Designing an antibody Fv against RSH1

Our target is RSH1, a putative chloroplastic GTP diphosphokinase from Pentapetalae, and this sequence may be a single domain of it: MSSREFVDTITRDLLGSRVFVFTPGGEIKHLPKGATVIDYAYMIHTEIGNKMVAAKVNGNLVSPLHVLANAEVVEIITYNIVY

The site is mostly loops, with some helix and strand. Facing it is our starting Fv: VH: EVQLVESGGGLIQPGGSLRLSCAASGLDFSKNTYSWVRQAPGKGLEWVSVIYRLGNTAYADSVKGRFTISRDNSKNTLYLQMNSLRAEDTAVYYCARIGEYDSSWGQGTLVTVSS VL: DIQMTQSPSSLSASVGDRVTITCQASQDIDKLLNWYQQKPGKAPKLLIYDASSLQTGVPSRFSGSGSGTDFTFTISSLQPEDIATYYCQQTLGKDGTFGQGTRLEIK

Backbone model:
């Protein structure tokens, strides 16, 4: 497998197997495709996942089961801090 | 057609352990969120535990530290390990695939905790 | 914890009646509320998601409304097959709390 073929394969896999979202501050975060908003909270930090009380996607409250889509703005709410 | 079939229920003494299984078919098992929900005889539905798509878990306070949810993607099977069982754990235990806009439920398996 | 309070706990109504069940959340849950039907000896069946969206295959006599903390489930014209216990469930929190249920019987 050539270096170009390897890069192309990895790029296709990432584009087909990953999703990207934005923090409220505009930082980009990458996750496996199919990740839920609660999976995202745990990816940021175990304590954030444990303390999550709500989440917003594009300004709207969502279930922890909400499956993330590309370019969504994700806000994780704990009782002390918004992430 | 999505099917979920629970097994492993039965009669057990307080302090005992039991492992429930939920065999799933008709779906891509590894790409779903699964829950255990229980119902004591004549009572309402009570959420017990969830395992999310990427393997993160959560538990009701009443079972935290005693119950463990897990899955085996190679067997398309969800598990609930129940330790230190108490009389108040007596219930029909349902497994469910829970989506944001839909759900699929098994028929339930009865766990009775009694001397 | 988000607590869900259903009213009434039970009711009887005649075929053709309009039936209303309410559910109150202990905090604002927006529209993140489901309604389930459970017939005796059966698993729960999802009827309504996101407070007002009807699940595929559910008859149009079933409806839901509300947002925030106060929610209403309505059967516009009660049918004999609607005998069941009905549950609301909040879907905002990780724990997915259910109301205590409303048992519906036909007079």
């Amino acid at each position: 497998m050539s270096s170009r073929e390897f890069v192309d394969t990895i790029t296709r896999d990432l584009l087909g197997s990953r999703v990207f979202v934005f923090t409220p501050g505009g930082e980009i975060k990458h996750l496996p495709k199919g990740a839920t908003v609660i999976d995202y909270a745990y990816m940021i930090h175990t304590e954030i996942g444990n303390k999550m009380v709500a989440a917003k996607v594009n300004g709207n409250l969502v279930s922890p089961l909400h499956v993330l889509a590309n370019a969504e703005v994700v806000e994780i709410i704990t009782y002390n801090i918004v992430y | 057609e999505v099917q979920l079939v629970e097994s492993g229920g039965g009669l057990i003494q307080p302090g005992g352990s039991l492992r429930l299984s939920c065999a799933a078919s008709g779906l891509d098992f590894s790409k779903n969120t699964y829950s255990w929900v229980r119902q004591a005889p004549g009572k309402g539905l009570e959420w017990v535990s969830v395992i999310y798509r990427l393997g993160n878990t959560a538990y009701a306070d009443s079972v935290k530290g005693r119950f463990t949810i897990s899955r085996d993607n190679s067997k398309n099977t969800l598990y609930l390990q129940m330790n230190s069982l108490r009389a108040e754990d007596t219930a029909v235990y349902y497994c469910a695939r829970i989506g944001e806009y839909d759900s699929s439920w098994g028929q339930g398996t009865l766990v009775t905790v009694s001397s | 914890d988000i607590q869900m309070t259903q009213s009434p706990s039970s009711l009887s109504a005649s075929v053709g009646d309009r039936v209303t069940i309410t559910c109150q959340a202990s905090q604002d849950i927006d529209k993140l509320l489901n309604w389930y039907q459970q017939k005796p000896g059966k698993a729960p069946k999802l009827l309504i998601y996101d407070a007002s969206s009807l699940q595929t295959g559910v008859p149009s006599r079933f409806s839901g409304s509300g947002s925030g903390t106060d929610f209403t489930f309505t059967i516009s014209s009660l049918q004999p097959e609607d005998i069941a216990t009905y549950y609301c469930q909040q879907t905002l929190g990780k724990d997915g709390t259910f109301g205590q249920g409303t048992r519906l019987e036909i007079k």

HC and LC mark the binder's heavy and light chains; residues without either label are the target's. Numbering is sequential along each chain. At the outset, the HC lies against P32, G34, A35, the helical residues I38, D39 and Y42, and loop residues L65 and H66. The LC reaches N50, A54 and the stretch from L61 to S63.

None of these binders has been made or tested; structures and binding effects alike are computed.

1. We begin with LC L92→R in CDR-L3, and predicted affinity falls sharply. The leucine rests against A54 and L61, while the arginine mutant cannot be placed reliably. A long, charged side chain probably suits this nonpolar patch poorly.

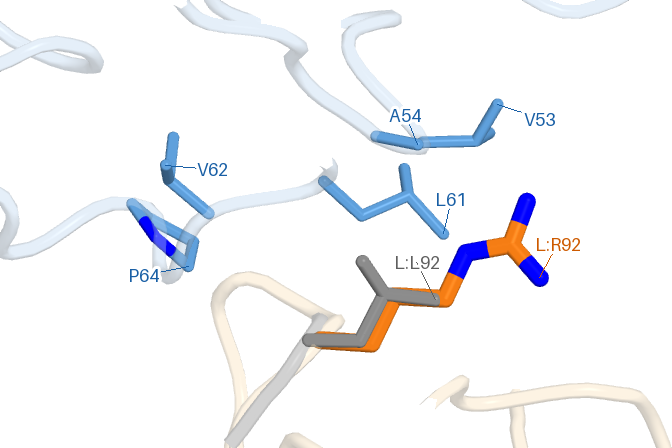
LC L92→R near A54 and L61, with the old side chain gray, the new one orange and target residues blue. Throughout, dashed lines are the polar contacts of just the one model drawn; the text counts only contacts that most of the models share.

2. Next, HC E100→L in CDR-H3 ranks far lower than the start. The glutamate lies against H66 and hydrogen-bonds to it. Leucine's side chain cannot make that bond, a plausible cause, although the mutant's binding geometry is uncertain.

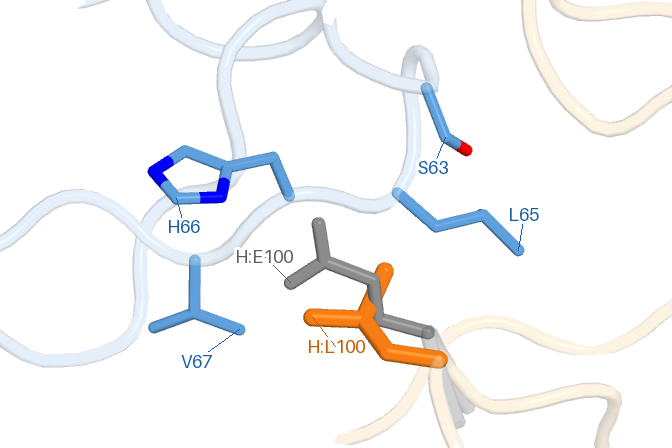
HC E100→L near L65 and H66, overlaid on the earlier design's pose.

3. With LC L92→Y, the predicted effect is strongly negative. No dependable arrangement of the complex emerges. Since both tyrosine and arginine are larger and more polar than leucine, we can infer that the patch at A54 and L61 prefers a modest aliphatic group.

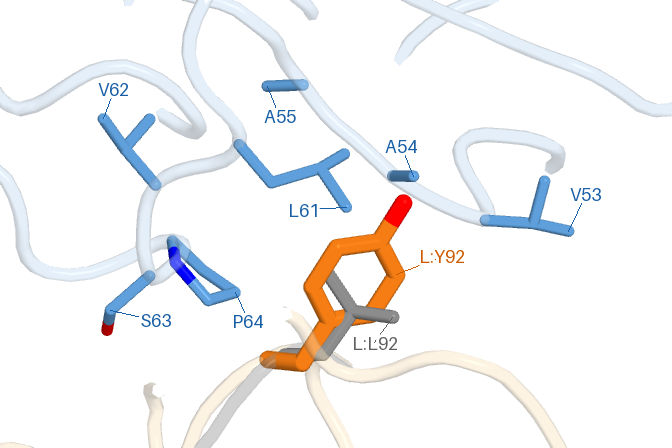
LC L92→Y beside A54 and L61, overlaid on the earlier pose.

4. Now we combine HC Y52→P, HC E100→T, LC L32→F and LC G93→I. This mutant is predicted to bind far worse, and its placement is unresolved. In the start, HC Y52 meets I38 and L65, HC E100 bonds to H66, LC L32 covers L61 and V62, and LC G93 grazes P64. With so much disturbed, no single substitution can take the blame.

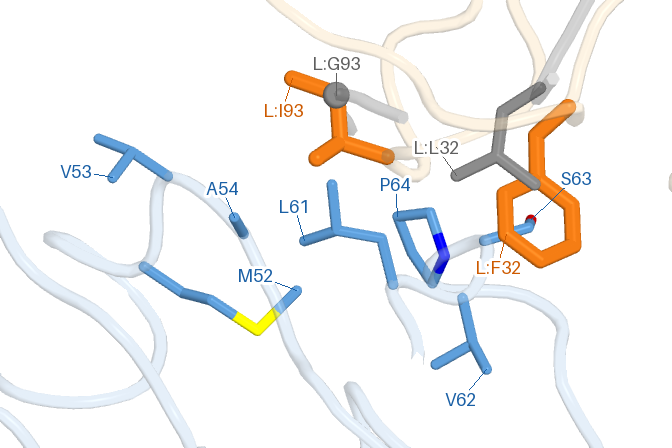
LC L32→F and LC G93→I near L61, V62 and P64, overlaid on the earlier pose.

5. For HC Y52→L in CDR-H2, the modelled interface deteriorates. Tyrosine contacts I38 and L65; leucine keeps I38 but trades L65 for Y42. The aromatic ring may be better at spanning the target's helix and loop. The start remains the current lead.

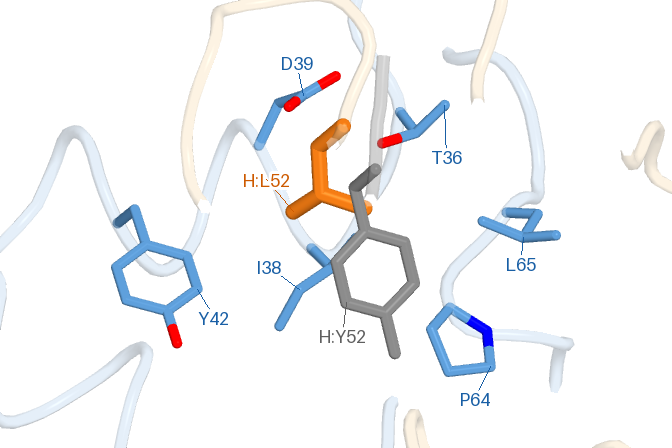
HC Y52→L among I38, Y42 and L65.

6. One position along, HC R53→K ranks higher and becomes the current lead. Lysine preserves the hydrogen bond to the G34 backbone but leans on T36 instead of G34. Meanwhile, HC Y52 gains contact with Y42, and HC E100 bonds to the V67 backbone. Perhaps the slimmer cation lets the HC loops settle more closely.

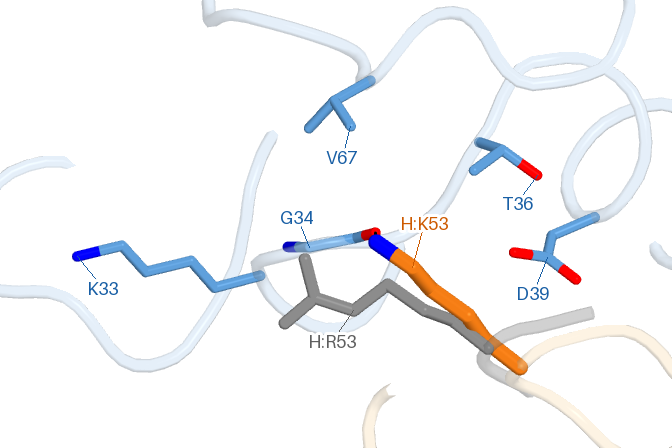
HC R53→K beside G34, T36 and D39.

7. Here HC T33→M, HC K53→H, HC E100→H and LC K94→I arrive together, and predicted affinity falls steeply. The substitutions alter the partners of L65, G34 and H66, and remove the LC lysine that bonds to the backbones of G49 and N50. Without a trustworthy model of the new contacts, we cannot say which change matters.

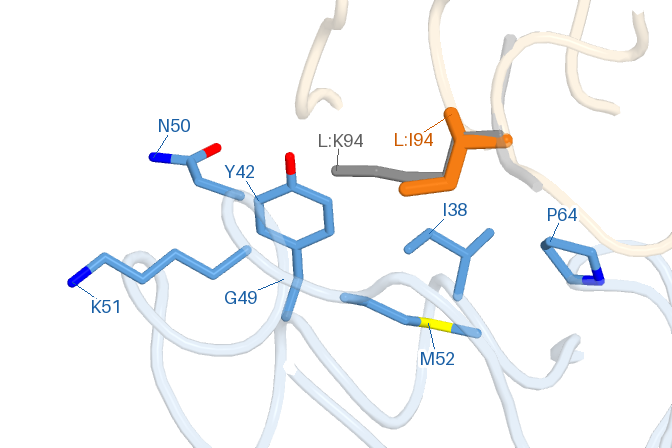
LC K94→I near I38, G49, N50 and M52.

8. Back in CDR-H2, HC N56→G has a positive predicted effect, and we carry it forward. The asparagine sits against Y42, which glycine hardly reaches, but the backbone of neighboring HC T57 now hydrogen-bonds to that tyrosine. The bond from HC E100 to V67 is lost. Glycine may give the loop the room or flexibility to approach the helix.

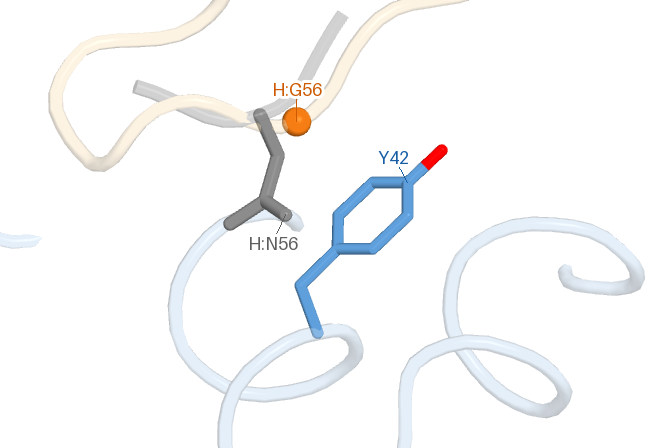
HC N56→G next to Y42.

9. HC T57→I, also in CDR-H2, leaves predicted affinity about level, so the current lead keeps threonine. Both residues bond to Y42 through their backbone, which probably explains why the side chain matters little.

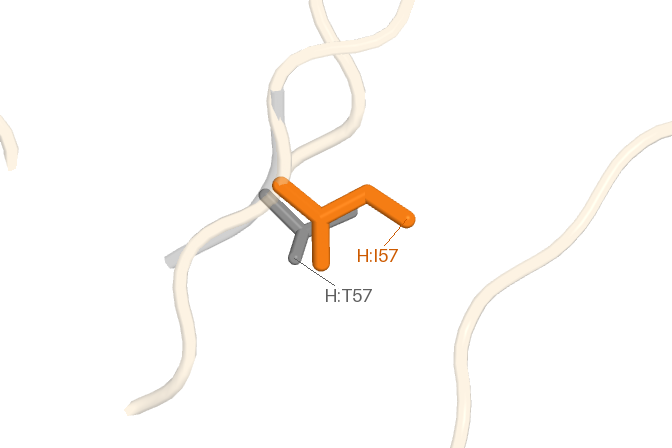
HC T57→I, with no target residue close enough to draw.

10. Consider HC I98→E with LC D30→N, LC G93→S and LC K94→P. The modelled interface improves, and all four enter the current lead. In CDR-L3, proline gives up lysine's contact with I38 and its bonds to G49 and N50, keeps M52, and adds V53 and P64. LC S93 remains peripheral, while HC E98 and LC N30 have only faint contact with L65 and L61, respectively, less than their predecessors. A rigid, nonpolar ring plausibly suits the patch around M52, but no mutant isolates its contribution.

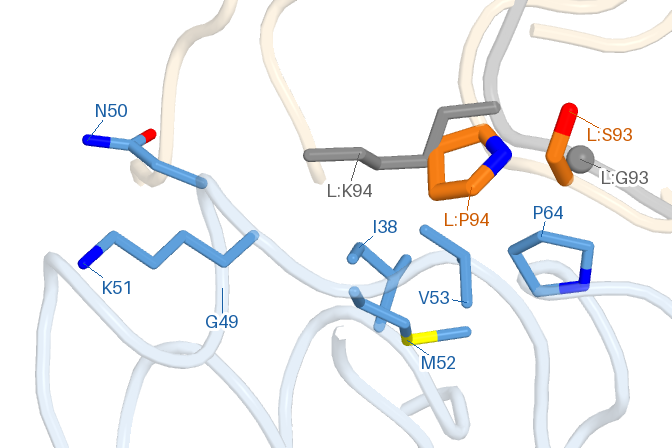
LC K94→P and LC G93→S near M52, V53 and P64.

11. In CDR-H3, HC G99→L ranks about the same and is not kept. Glycine and leucine both only brush L65, so the added bulk apparently finds little to engage.

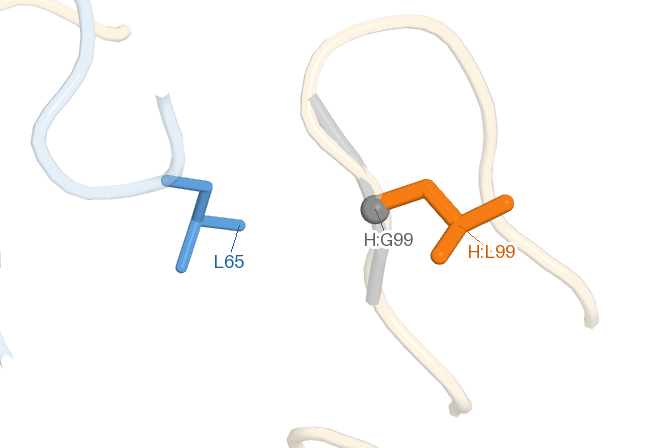
HC G99→L near L65.

12. With HC L54→R in CDR-H2, the Fv is predicted to bind worse. Either residue contacts P32 and D39 and bonds to D39 through its backbone, so the direct contacts do not explain the drop. Elsewhere, LC N30 gains contact with L61, but HC K53 loses a backbone bond to D39. The longer side chain may unsettle the loop, despite the nearby negative charge.

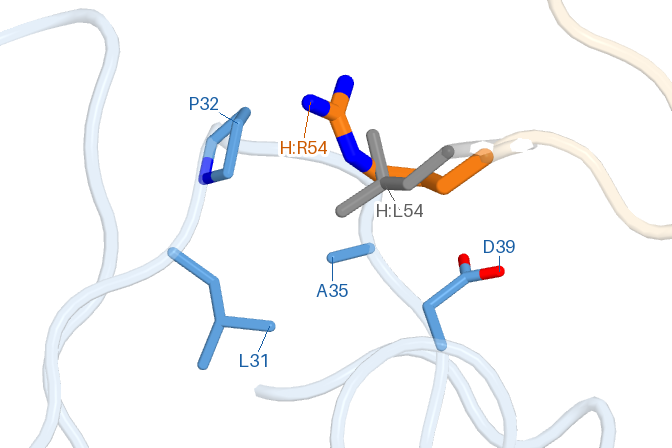
HC L54→R beside P32 and D39.

13. Take HC Y52→P, HC L54→G, HC E98→R and HC G99→F together: the predicted effect is strongly negative. The two CDR-H3 positions only skim L65 in the current lead, whereas the CDR-H2 side chains cover P32, I38, D39, Y42 and L65. Stripping that cover could be costly, but the mutant's position is uncertain and the effects cannot be separated.

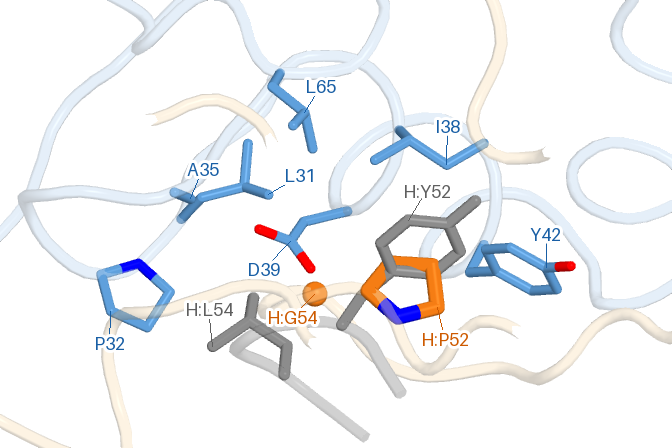
HC L54→G and HC Y52→P near P32, I38, D39 and Y42, overlaid on the earlier pose.

14. HC L54→W ranks far lower than the current lead. Tryptophan still touches D39 but loses the backbone bond to it and exchanges P32 for G34 and A35. Across the interface, LC P94 loses M52, suggesting that the bulky ring shifts how the Fv sits.

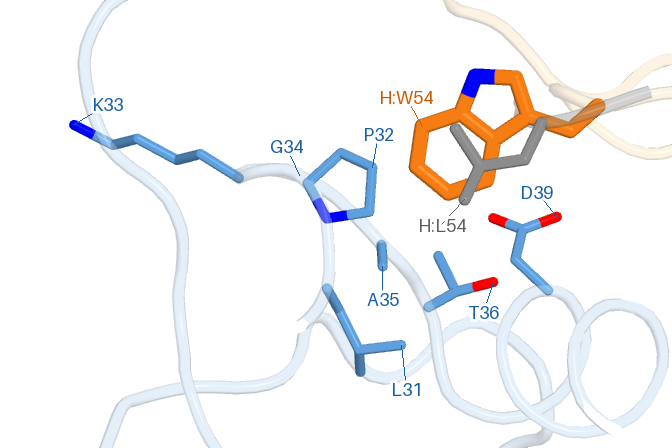
HC L54→W among P32, G34, A35 and D39.

15. For HC T57→S, the predicted effect is neutral, and the current lead stands. The backbone bond to Y42 persists, as it does with isoleucine, again suggesting that the main chain does the work.

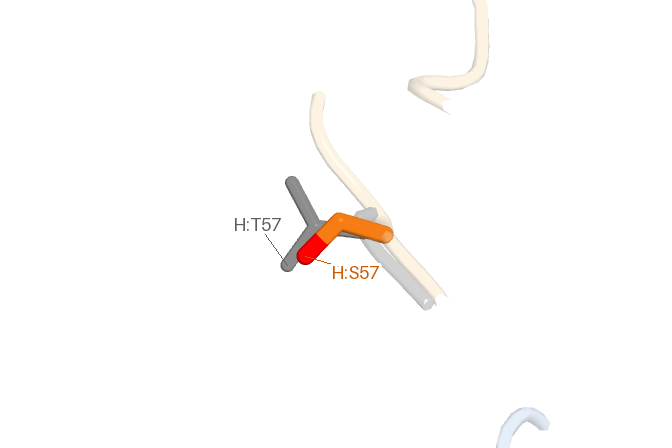
HC T57→S, with no target residue near enough to show.

The best design overall is mutant 10, which ranks far higher than the start and has a confidently predicted interface. It carries HC R53→K, HC N56→G, HC I98→E, LC D30→N, LC G93→S and LC K94→P: VH: EVQLVESGGGLIQPGGSLRLSCAASGLDFSKNTYSWVRQAPGKGLEWVSVIYKLGGTAYADSVKGRFTISRDNSKNTLYLQMNSLRAEDTAVYYCAREGEYDSSWGQGTLVTVSS VL: DIQMTQSPSSLSASVGDRVTITCQASQDINKLLNWYQQKPGKAPKLLIYDASSLQTGVPSRFSGSGSGTDFTFTISSLQPEDIATYYCQQTLSPDGTFGQGTRLEIK

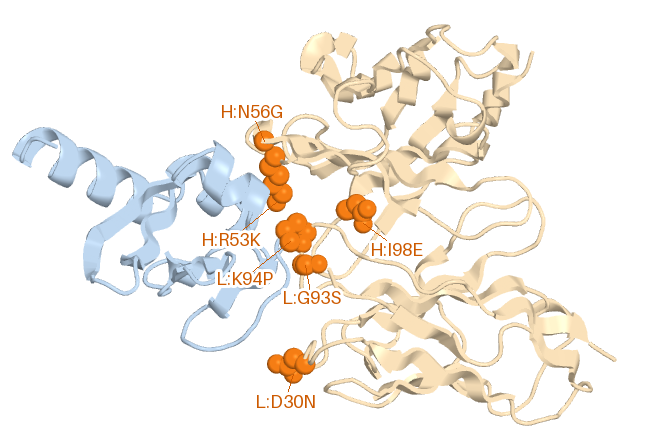
The final complex, with the target pale blue, the binder pale orange and side chains that differ from the start as orange spheres.

So what does this target want? The predictions favor a closely fitted CDR-H2: tyrosine at HC 52 across I38, Y42 and L65, lysine at HC 53 reaching the G34 backbone, leucine at HC 54 against P32, and glycine at HC 56. That loop's backbone bonds to D39 and Y42. Nearby, HC T33 meets L65, and glutamate at HC 100 supplies a hydrogen bond to H66.

On the LC, they favor compact nonpolar side chains: leucines at LC 32 and LC 92 around L61 and, less certainly, proline at LC 94. The substitutions tried alone at HC 57 and HC 99 make little difference. The predictions argue against arginine or large aromatics at HC 54 and LC 92, and against leucine at HC 52 or HC 100.